The target is the protein component of ribonuclease P from Sulfurovaceae, part of the enzyme that trims the 5′ ends of precursor tRNAs. The site combines a stretch of β-sheet with the helices and loops beside it, presenting nonpolar and aromatic side chains bordered by mostly positive charges.

Target sequence: MGRLNRFQRITQQRDFDRVYRRADKVWHTPWFVLFYQKGSRYSVAFVAGKKVGKAVARNRAKRRLRALFQERIAEYRPGSYILVAKAAILDVEYAELQQAWSKALERSGAIQPSARRAVRS

The starting design is a helical minibinder of 87 residues: MTYKEKREALKELMKKYDPLLAETFDDVMDVFEERIEELAEEEDLSEEAVEASLQDMLSGVARLFLRYMEEEEGIEGLDDIEELIDQ

Co-folded model of the target and the binder:
């Protein structure tokens, strides 16, 4: 249990419904889609539908999303994040996935711009 | 229009503008269907309550995707999608 700045998992249907209907931003890629709703709490869900495959494939897709999310977790603004996997996530190179995630965060407004060291142009 | 008919019509309209987005919309709706169907079994919801929930979710998701097409892809003239959402 003991954690700081950790995300809670979205488990209640009413919370899923709220994010899906009232997300401030949606951003899609060939490998996943992000729903982001600004808020005061930190919550996340990783989901994979039947087109991704059976349980093993779905769990692998969710693990890839979780790893991606975890890498930059210190940079996220508060709110609710739902990441929905697409089947292509199973075979994409991780570097491409990382680039897509960075763009999704930037375009959704989910990260703080000052989280990195000073950078020239 | 039933949820199934409206979902398919929205997917077909989106496909005219962005086939990848239409596939993504379809994938997202599959996830919602699975969750709503599970909830309906757990809480013994009526068919009418399930239909209403799916309709409401479809409209919400479709509006987010419409906004994405307008704001991120710069597509204009999406009245056909907007009108269908409001049906």
């Amino acid at each position: 249990m003991g954690r700081l700045n950790r995300f809670q998992r979205i488990t209640q249907q009413r919370d899923f419904d709220r994010v899906y209907r009232r997300a401030d931003k949606v951003w899609h890629t060939p490998w996943f889609v992000l729903f982001y709703q600004k808020g005061s709490r930190y919550s996340v869900a990783f989901v994979a539908g039947k087109k991704v495959g059976k349980a093993v494939a779905r769990n692998r897709a969710k693990r890839r999303l979780r790893a991606l999310f975890q890498e930059r977790i210190a940079e996220y603004r508060p709110g609710s994040y739902i990441l929905v996997a697409k089947a292509a996530i199973l075979d994409v190179e991780y570097a491409e996935l990382q680039q897509a995630w960075s763009k999704a965060l930037e375009r959704s407004g989910a990260i703080q711009p000052s989280a990195r060291r000073a950078v020239r142009s | 229009m039933t949820y199934k008919e409206k979902r398919e019509a929205l997917k077909e309209l989106m496909k005219k503008y962005d086939p990848l987005l239409a596939e993504t919309f379809d994938d997202v709706m599959d996830v919602f269907e699975e969750r709503i169907e599970e909830l309906a079994e757990e809480e013994d919801l009526s068919e009418e309550a399930v239909e209403a929930s799916l309709q409401d979710m479809l409209s919400g998701v479709a509006r987010l995707f419409l906004r994405y097409m307008e704001e991120e892809e710069g597509i204009e003239g999406l009245d056909d999608i907007e009108e269908l959402i409001d049906q």

All structures and outcomes described here come from computational prediction, with no binding measured.

The binder meets the site with its second and third helices. They cover the target's Y20, V26, H28, V33, F35 and V47, while acidic binder residues pair with the target's R21, K25, K51, R58 and R107. Each trial makes one edit to the parent, meaning the best design so far, and the edit is carried forward only if it improves on that parent.

## Trial 1: V31M

The V31M variant is predicted to bind the target less tightly than the parent. The binder's V31, in helix 2, rests against target V47. Methionine keeps that contact and also reaches target G49 and V84. Touching more residues does not guarantee a better fit, and the longer, more flexible chain may be awkward in a space that suits valine. V31 stays.

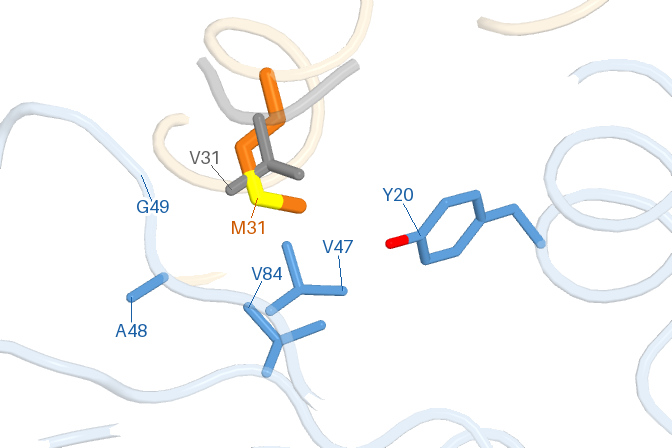
V31M beside target V47, G49 and V84, with the old side chain in gray, the new one in orange and target residues in blue. Throughout, dashed lines are the polar contacts of just the one model drawn; only those that persist from model to model count as bonds in the text.

## Trial 2: S53Y

S53Y yields a binder expected to grip the target more firmly than the parent does. Serine at this helix 3 position has no lasting contact with the target. Tyrosine hydrogen-bonds to target Q13 and D17 and lies against D17, while elsewhere binder D18 gains a hydrogen bond to target H28. The added reach may help, although one comparison cannot show that these contacts cause the gain. S53Y is carried forward.

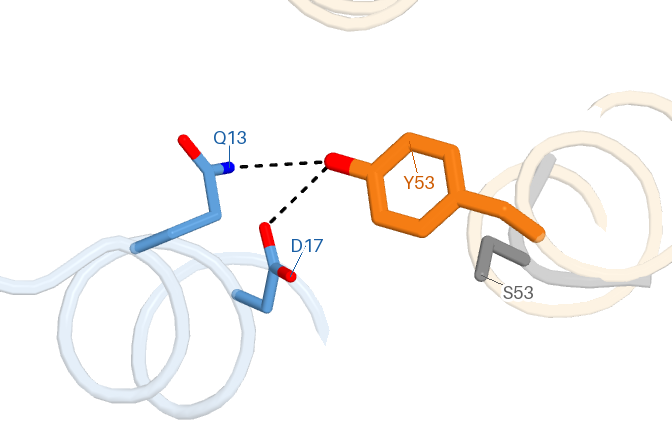
S53Y with target Q13 and D17.

## Trial 3: Y53E

Applied to the new parent, Y53E gives a looser binder in the prediction. The tyrosine's contacts with target Q13 and D17 disappear, as does the bond between binder D18 and target H28. Glutamate also places a negative charge close to that of target D17, so repulsion is a likely cause. Even a largely positive site can have spots that disfavor an acid. The parent keeps Y53.

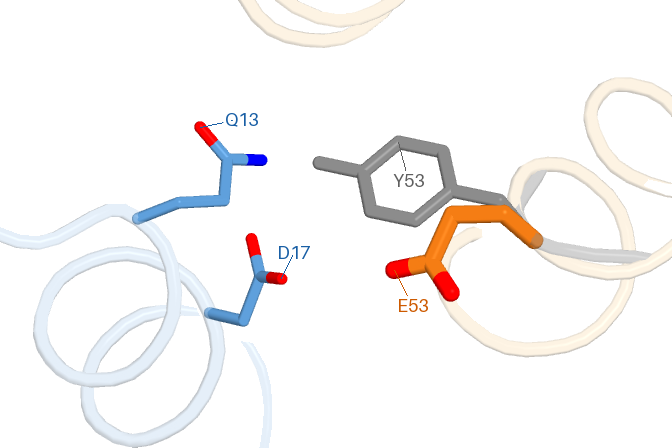
Y53E next to target Q13 and D17.

## Trial 4: T24S

With T24S, the binder is computed to bind more strongly than the parent. In helix 2, T24 touches target V33 and hydrogen-bonds to target K86. Serine keeps the K86 bond but trades V33 for target H28, which it both touches and hydrogen-bonds to.

Other contacts shift too. Binder V28, D30 and M57 settle against target V33, K51 and Y20, respectively, while binder F65 leaves target F35 and binder D18 loses its bond to target H28. Removing threonine's methyl group may let the helix seat more comfortably while preserving the hydroxyl. T24S joins S53Y in the parent.

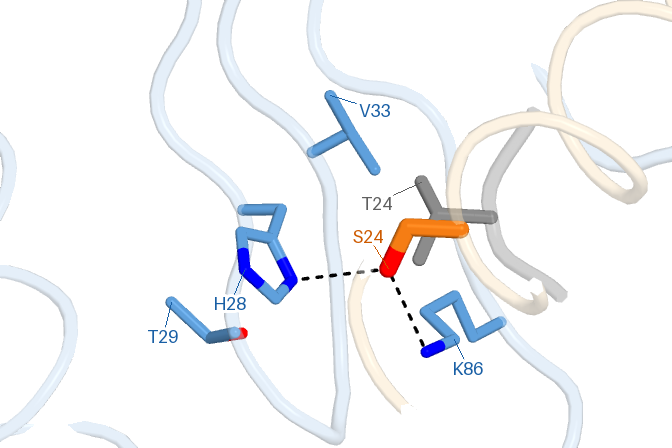
T24S among target H28, V33 and K86.

## Trial 5: L20D

The L20D variant is predicted to bind about as tightly as the parent. The binder's L20, in helix 2, lies against target H28 and P30, whereas aspartate only grazes target H28 and K86. The leucine's contacts appear either to contribute little or to be offset by having an acid near a lysine. The edit is not kept.

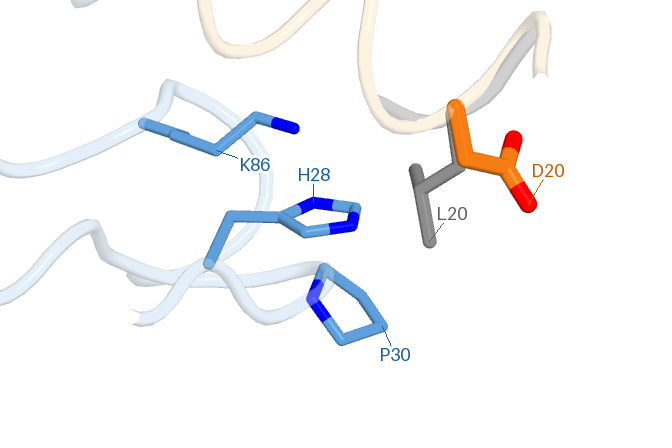
L20D with target H28, P30 and K86.

## Trial 6: L21A

L21A yields a binder whose modelled grip is far weaker than the parent's. Both leucine and alanine at this helix 2 position touch target H28, but alanine offers much less nonpolar surface. Binder D27 also loses its salt bridge to target K51 and binder F65 parts from target V26, although binder L20 picks up target T29. These scattered changes suggest that leucine's bulk helps position the wider interface. L21 stays.

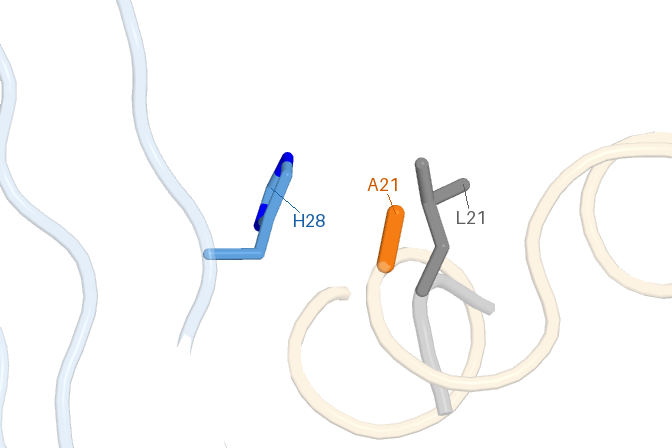
L21A beside target H28.

## Trial 7: L21H

L21H, applied to the same parent, is predicted to give a much looser binder. Histidine keeps leucine's contact with target H28 and adds a hydrogen bond to it. Binder L20 and S24 gain contact with target T29 and K86, but binder V28, D30 and F65 no longer rest against target V33, K51 and V26, respectively. Taken with the alanine result, this suggests that the position needs both bulk and nonpolar character, which a hydrogen bond does not replace. The edit is dropped.

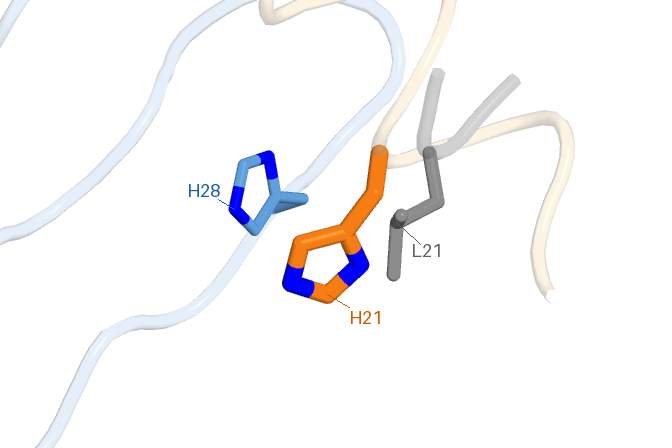
L21H beside target H28.

## Trial 8: Y53H

With Y53H, computed binding is about as strong as the parent's. Like tyrosine, histidine leans on target D17 and hydrogen-bonds to it, and binder L39 now meets target Q13 as well. One polar ring seems able to stand in for the other. With no improvement, Y53 remains.

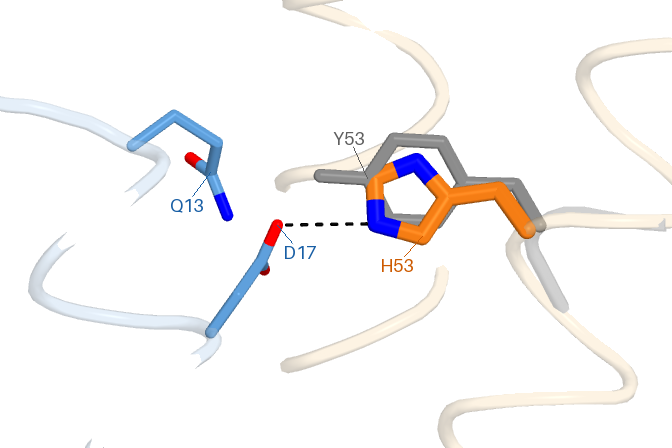
Y53H with target Q13 and D17.

## Trial 9: V61E

The V61E variant is expected to bind less tightly than the parent. In helix 3, V61 only brushes target Y20, while glutamate extends to target F35. Binder L20, V28 and L64 lose their respective contacts with target H28, V33 and A23, though binder L20 and L39 gain target T29 and Q13. A plausible cost is drawing a charged group away from water and against a nonpolar ring. V61 is retained.

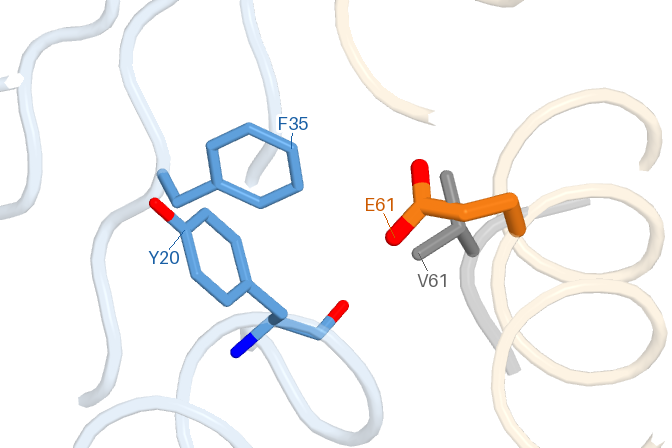
V61E near target Y20 and F35.

## Trial 10: R35N

R35N yields a binder predicted to hold the target about as firmly as the parent does. The binder's R35, in helix 2, hydrogen-bonds to target Q13 and lies along target F16. The shorter asparagine makes only glancing contact with Q13, so the arginine's interactions seem to bring little net benefit. The parent is unchanged.

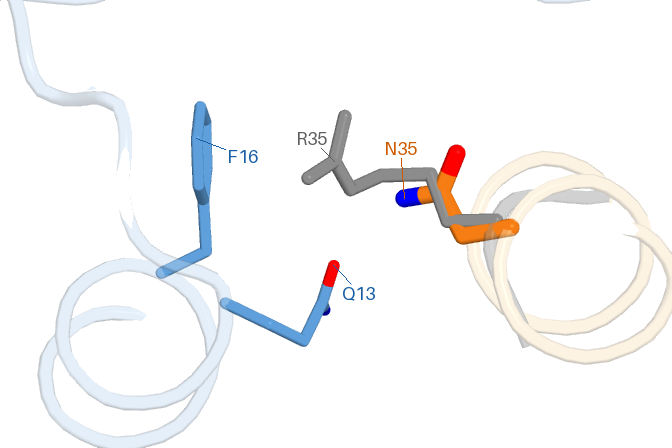
R35N with target Q13 and F16.

## Trial 11: Y53T

Applying Y53T gives a binder roughly equivalent to the parent in predicted affinity. Threonine gives up the tyrosine's hydrogen bond and close fit with target D17 and forms no stable contact in their place. Bonding to D17 therefore appears dispensable in this parent, and the contacts alone do not explain why tyrosine earlier improved on serine. Y53 stays.

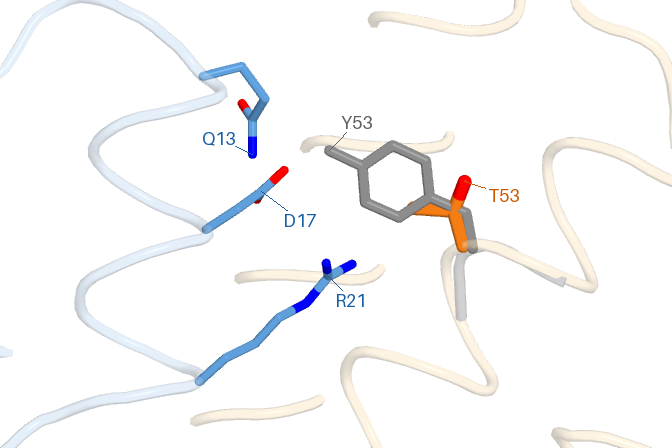
Y53T with target Q13, D17 and R21.

## Trial 12: E73L

With E73L, the binder is modelled to bind about as strongly as the parent. E73, in helix 3, scarcely reaches target H28, and leucine makes no persistent contact, although binder L39 gains one with target Q13. Position 73 is probably too peripheral for the loss of its charge to matter. The edit is set aside.

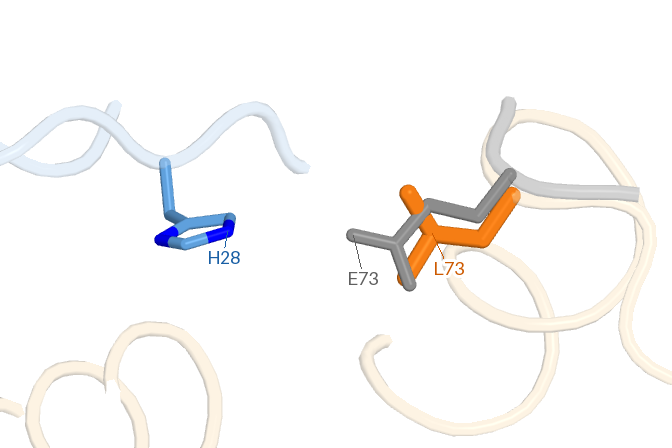
E73L and target H28.

## Trial 13: V28W

The V28W variant is predicted to bind far less tightly than the parent. The binder's V28, in helix 2, sits against V33, F35 and V84 on the target's sheet, and tryptophan touches the same residues. Elsewhere, binder E23 loses its contact and salt bridge with target K86, binder L20 leaves target P30, and binder D30 meets target K50. The likely reading is that valine already fills the space and the large ring pushes the helix out of position. V28 stays.

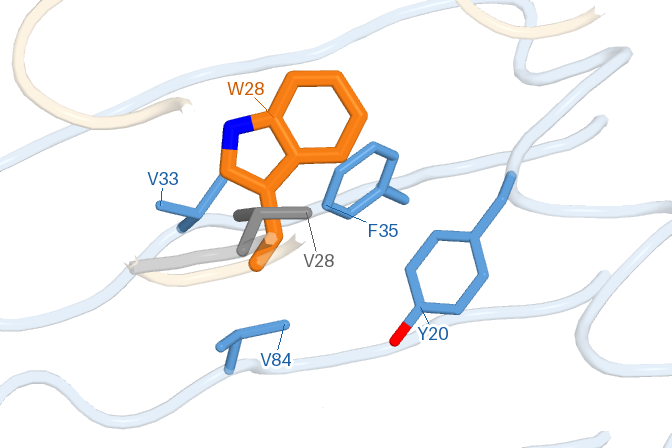
V28W among target Y20, V33, F35 and V84.

## Trial 14: Y68H

Y68H yields a binder with much the same computed grip as the parent. From helix 3, Y68 spreads across target V26, W27 and H28. Histidine still covers W27 and H28 and hydrogen-bonds to the backbone of V26, while binder S24 loses its bond to target H28. The gains and losses may roughly cancel, and the parent keeps Y68.

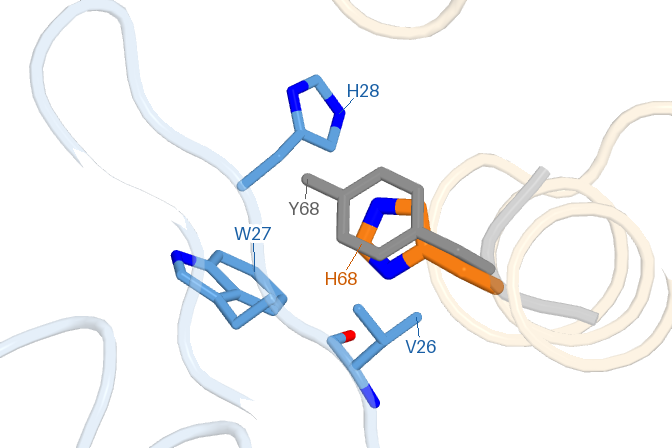
Y68H alongside target V26, W27 and H28.

## Trial 15: F32I

F32I, applied to the parent, is predicted to produce a tighter binder. Both side chains at this helix 2 position rest against target Y20. With isoleucine, binder L39 also meets target Q13, and binder D56 fits against target R21. The smaller, branched side chain may let the binder sit closer to the target helix bearing these residues, though the contacts do not settle the cause. F32I is carried forward with T24S and S53Y.

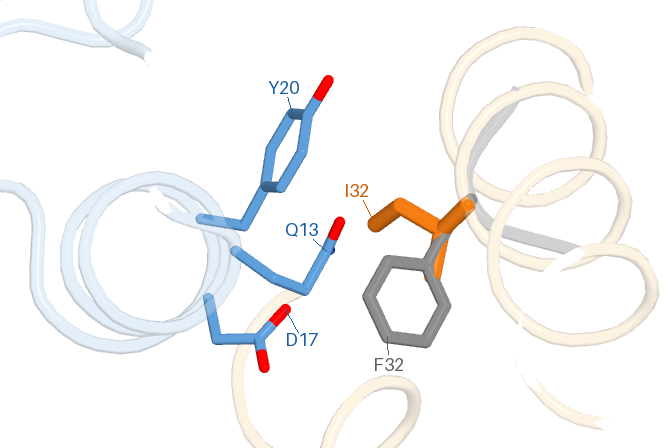
F32I with target Q13, D17 and Y20.

## Trial 16: D56F

With D56F, binding is expected to be about as strong as the new parent's. D56, in helix 3, touches target R21 and forms a salt bridge with it. Phenylalanine loses the charge pairing but still lies against R21 and hydrogen-bonds to it through the binder's backbone, while binder E72 gains contact with target K25. Aromatic rings can associate favorably with arginine, which may make up for the lost bridge. D56 remains.

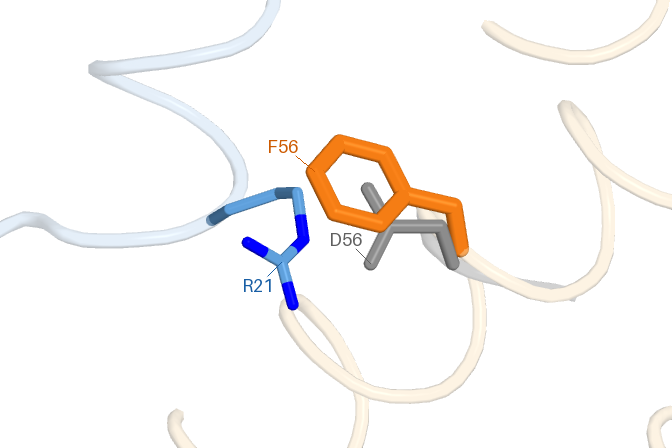
D56F beside target R21.

## Trial 17: R67K

The R67K variant is modelled to bind about as tightly as the parent. The binder's R67, in helix 3, hydrogen-bonds to the backbone of target A23 and D24, whereas lysine only skims D24. Water may satisfy those backbone groups nearly as well as arginine does. The edit is not carried forward.

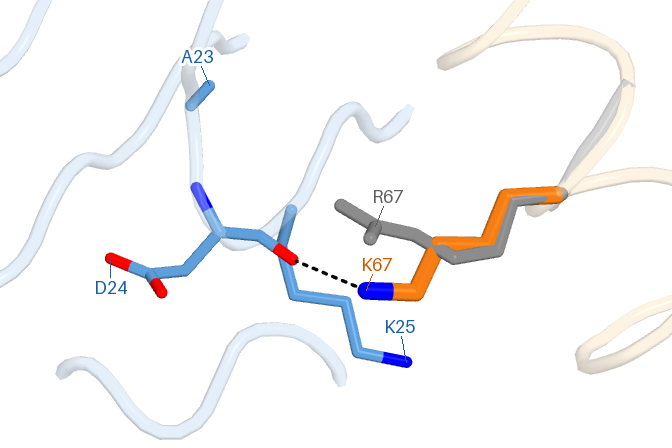
R67K near target A23, D24 and K25.

## Trial 18: L39A

L39A yields a binder predicted to grip about as firmly as the parent. Shortening this helix 2 side chain removes its contact with target Q13, and binder D56 no longer fits closely against target R21. Meanwhile, binder V31 and R35 gain contact with target V84 and F16. Leucine against a polar glutamine probably contributes little, or is easily compensated. The parent keeps L39.

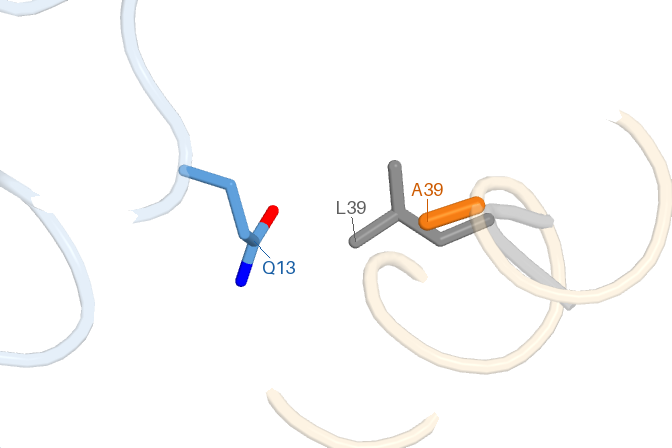
L39A and target Q13.

## Trial 19: D18S

Applying D18S gives a binder whose computed affinity is comparable to the parent's. The binder's D18 lies in a loop and has only a marginal contact with target H28 in this parent, and serine has no consistent contact at all. There seems to be little here to lose, and D18 stays.

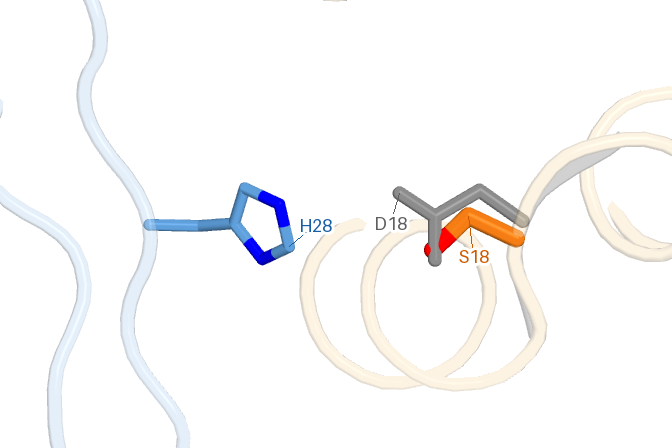
D18S and target H28.

## The resulting design

The best design overall carries T24S/F32I/S53Y. It is predicted to bind far more tightly than the starting design, and its interface is modelled with confidence.

Final sequence: MTYKEKREALKELMKKYDPLLAESFDDVMDVIEERIEELAEEEDLSEEAVEAYLQDMLSGVARLFLRYMEEEEGIEGLDDIEELIDQ

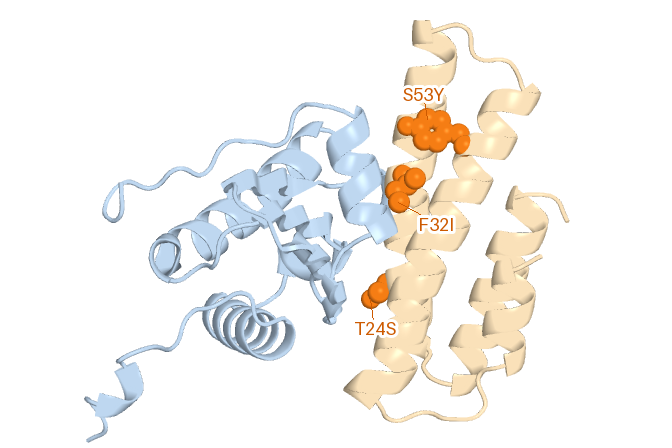
The whole final complex, with the target in pale blue, the binder in pale orange and the side chains changed by T24S/F32I/S53Y as orange spheres.

## What this target wants from a binder

The predictions favor a helix 2 face with nonpolar side chains of well-matched size, and binder positions 21 and 28 are the most sensitive of those tried. Position 21 favors a full-sized nonpolar residue, leucine, against target H28. Positions 28 and 31 favor compact valines over the target's V33, F35 and V47. At binder position 32, isoleucine suits target Y20 better than phenylalanine does, and at position 24 a small serine bonded to target H28 and K86 is preferred to threonine.

On helix 3, the predictions favor tyrosine over serine at position 53, near target D17, with histidine and threonine doing about as well as tyrosine. Position 68 accepts either tyrosine or histidine over target W27 and H28. Binder L64 against target V26 and F35, and the acidic residues paired with target K25, K51, R58 and R107, appear in both the starting and final interfaces, but no trial tests their importance. Binder positions 18, 20, 35, 39, 56, 67 and 73 each tolerate the one replacement tried.

The changes to avoid, according to the predictions, are a small or polar residue at binder position 21, oversized side chains at 28 or 31, and a negative charge at 53 beside target D17 or at 61 against target F35. Across these variants, size and local chemistry are better guides to predicted affinity than simply adding contacts.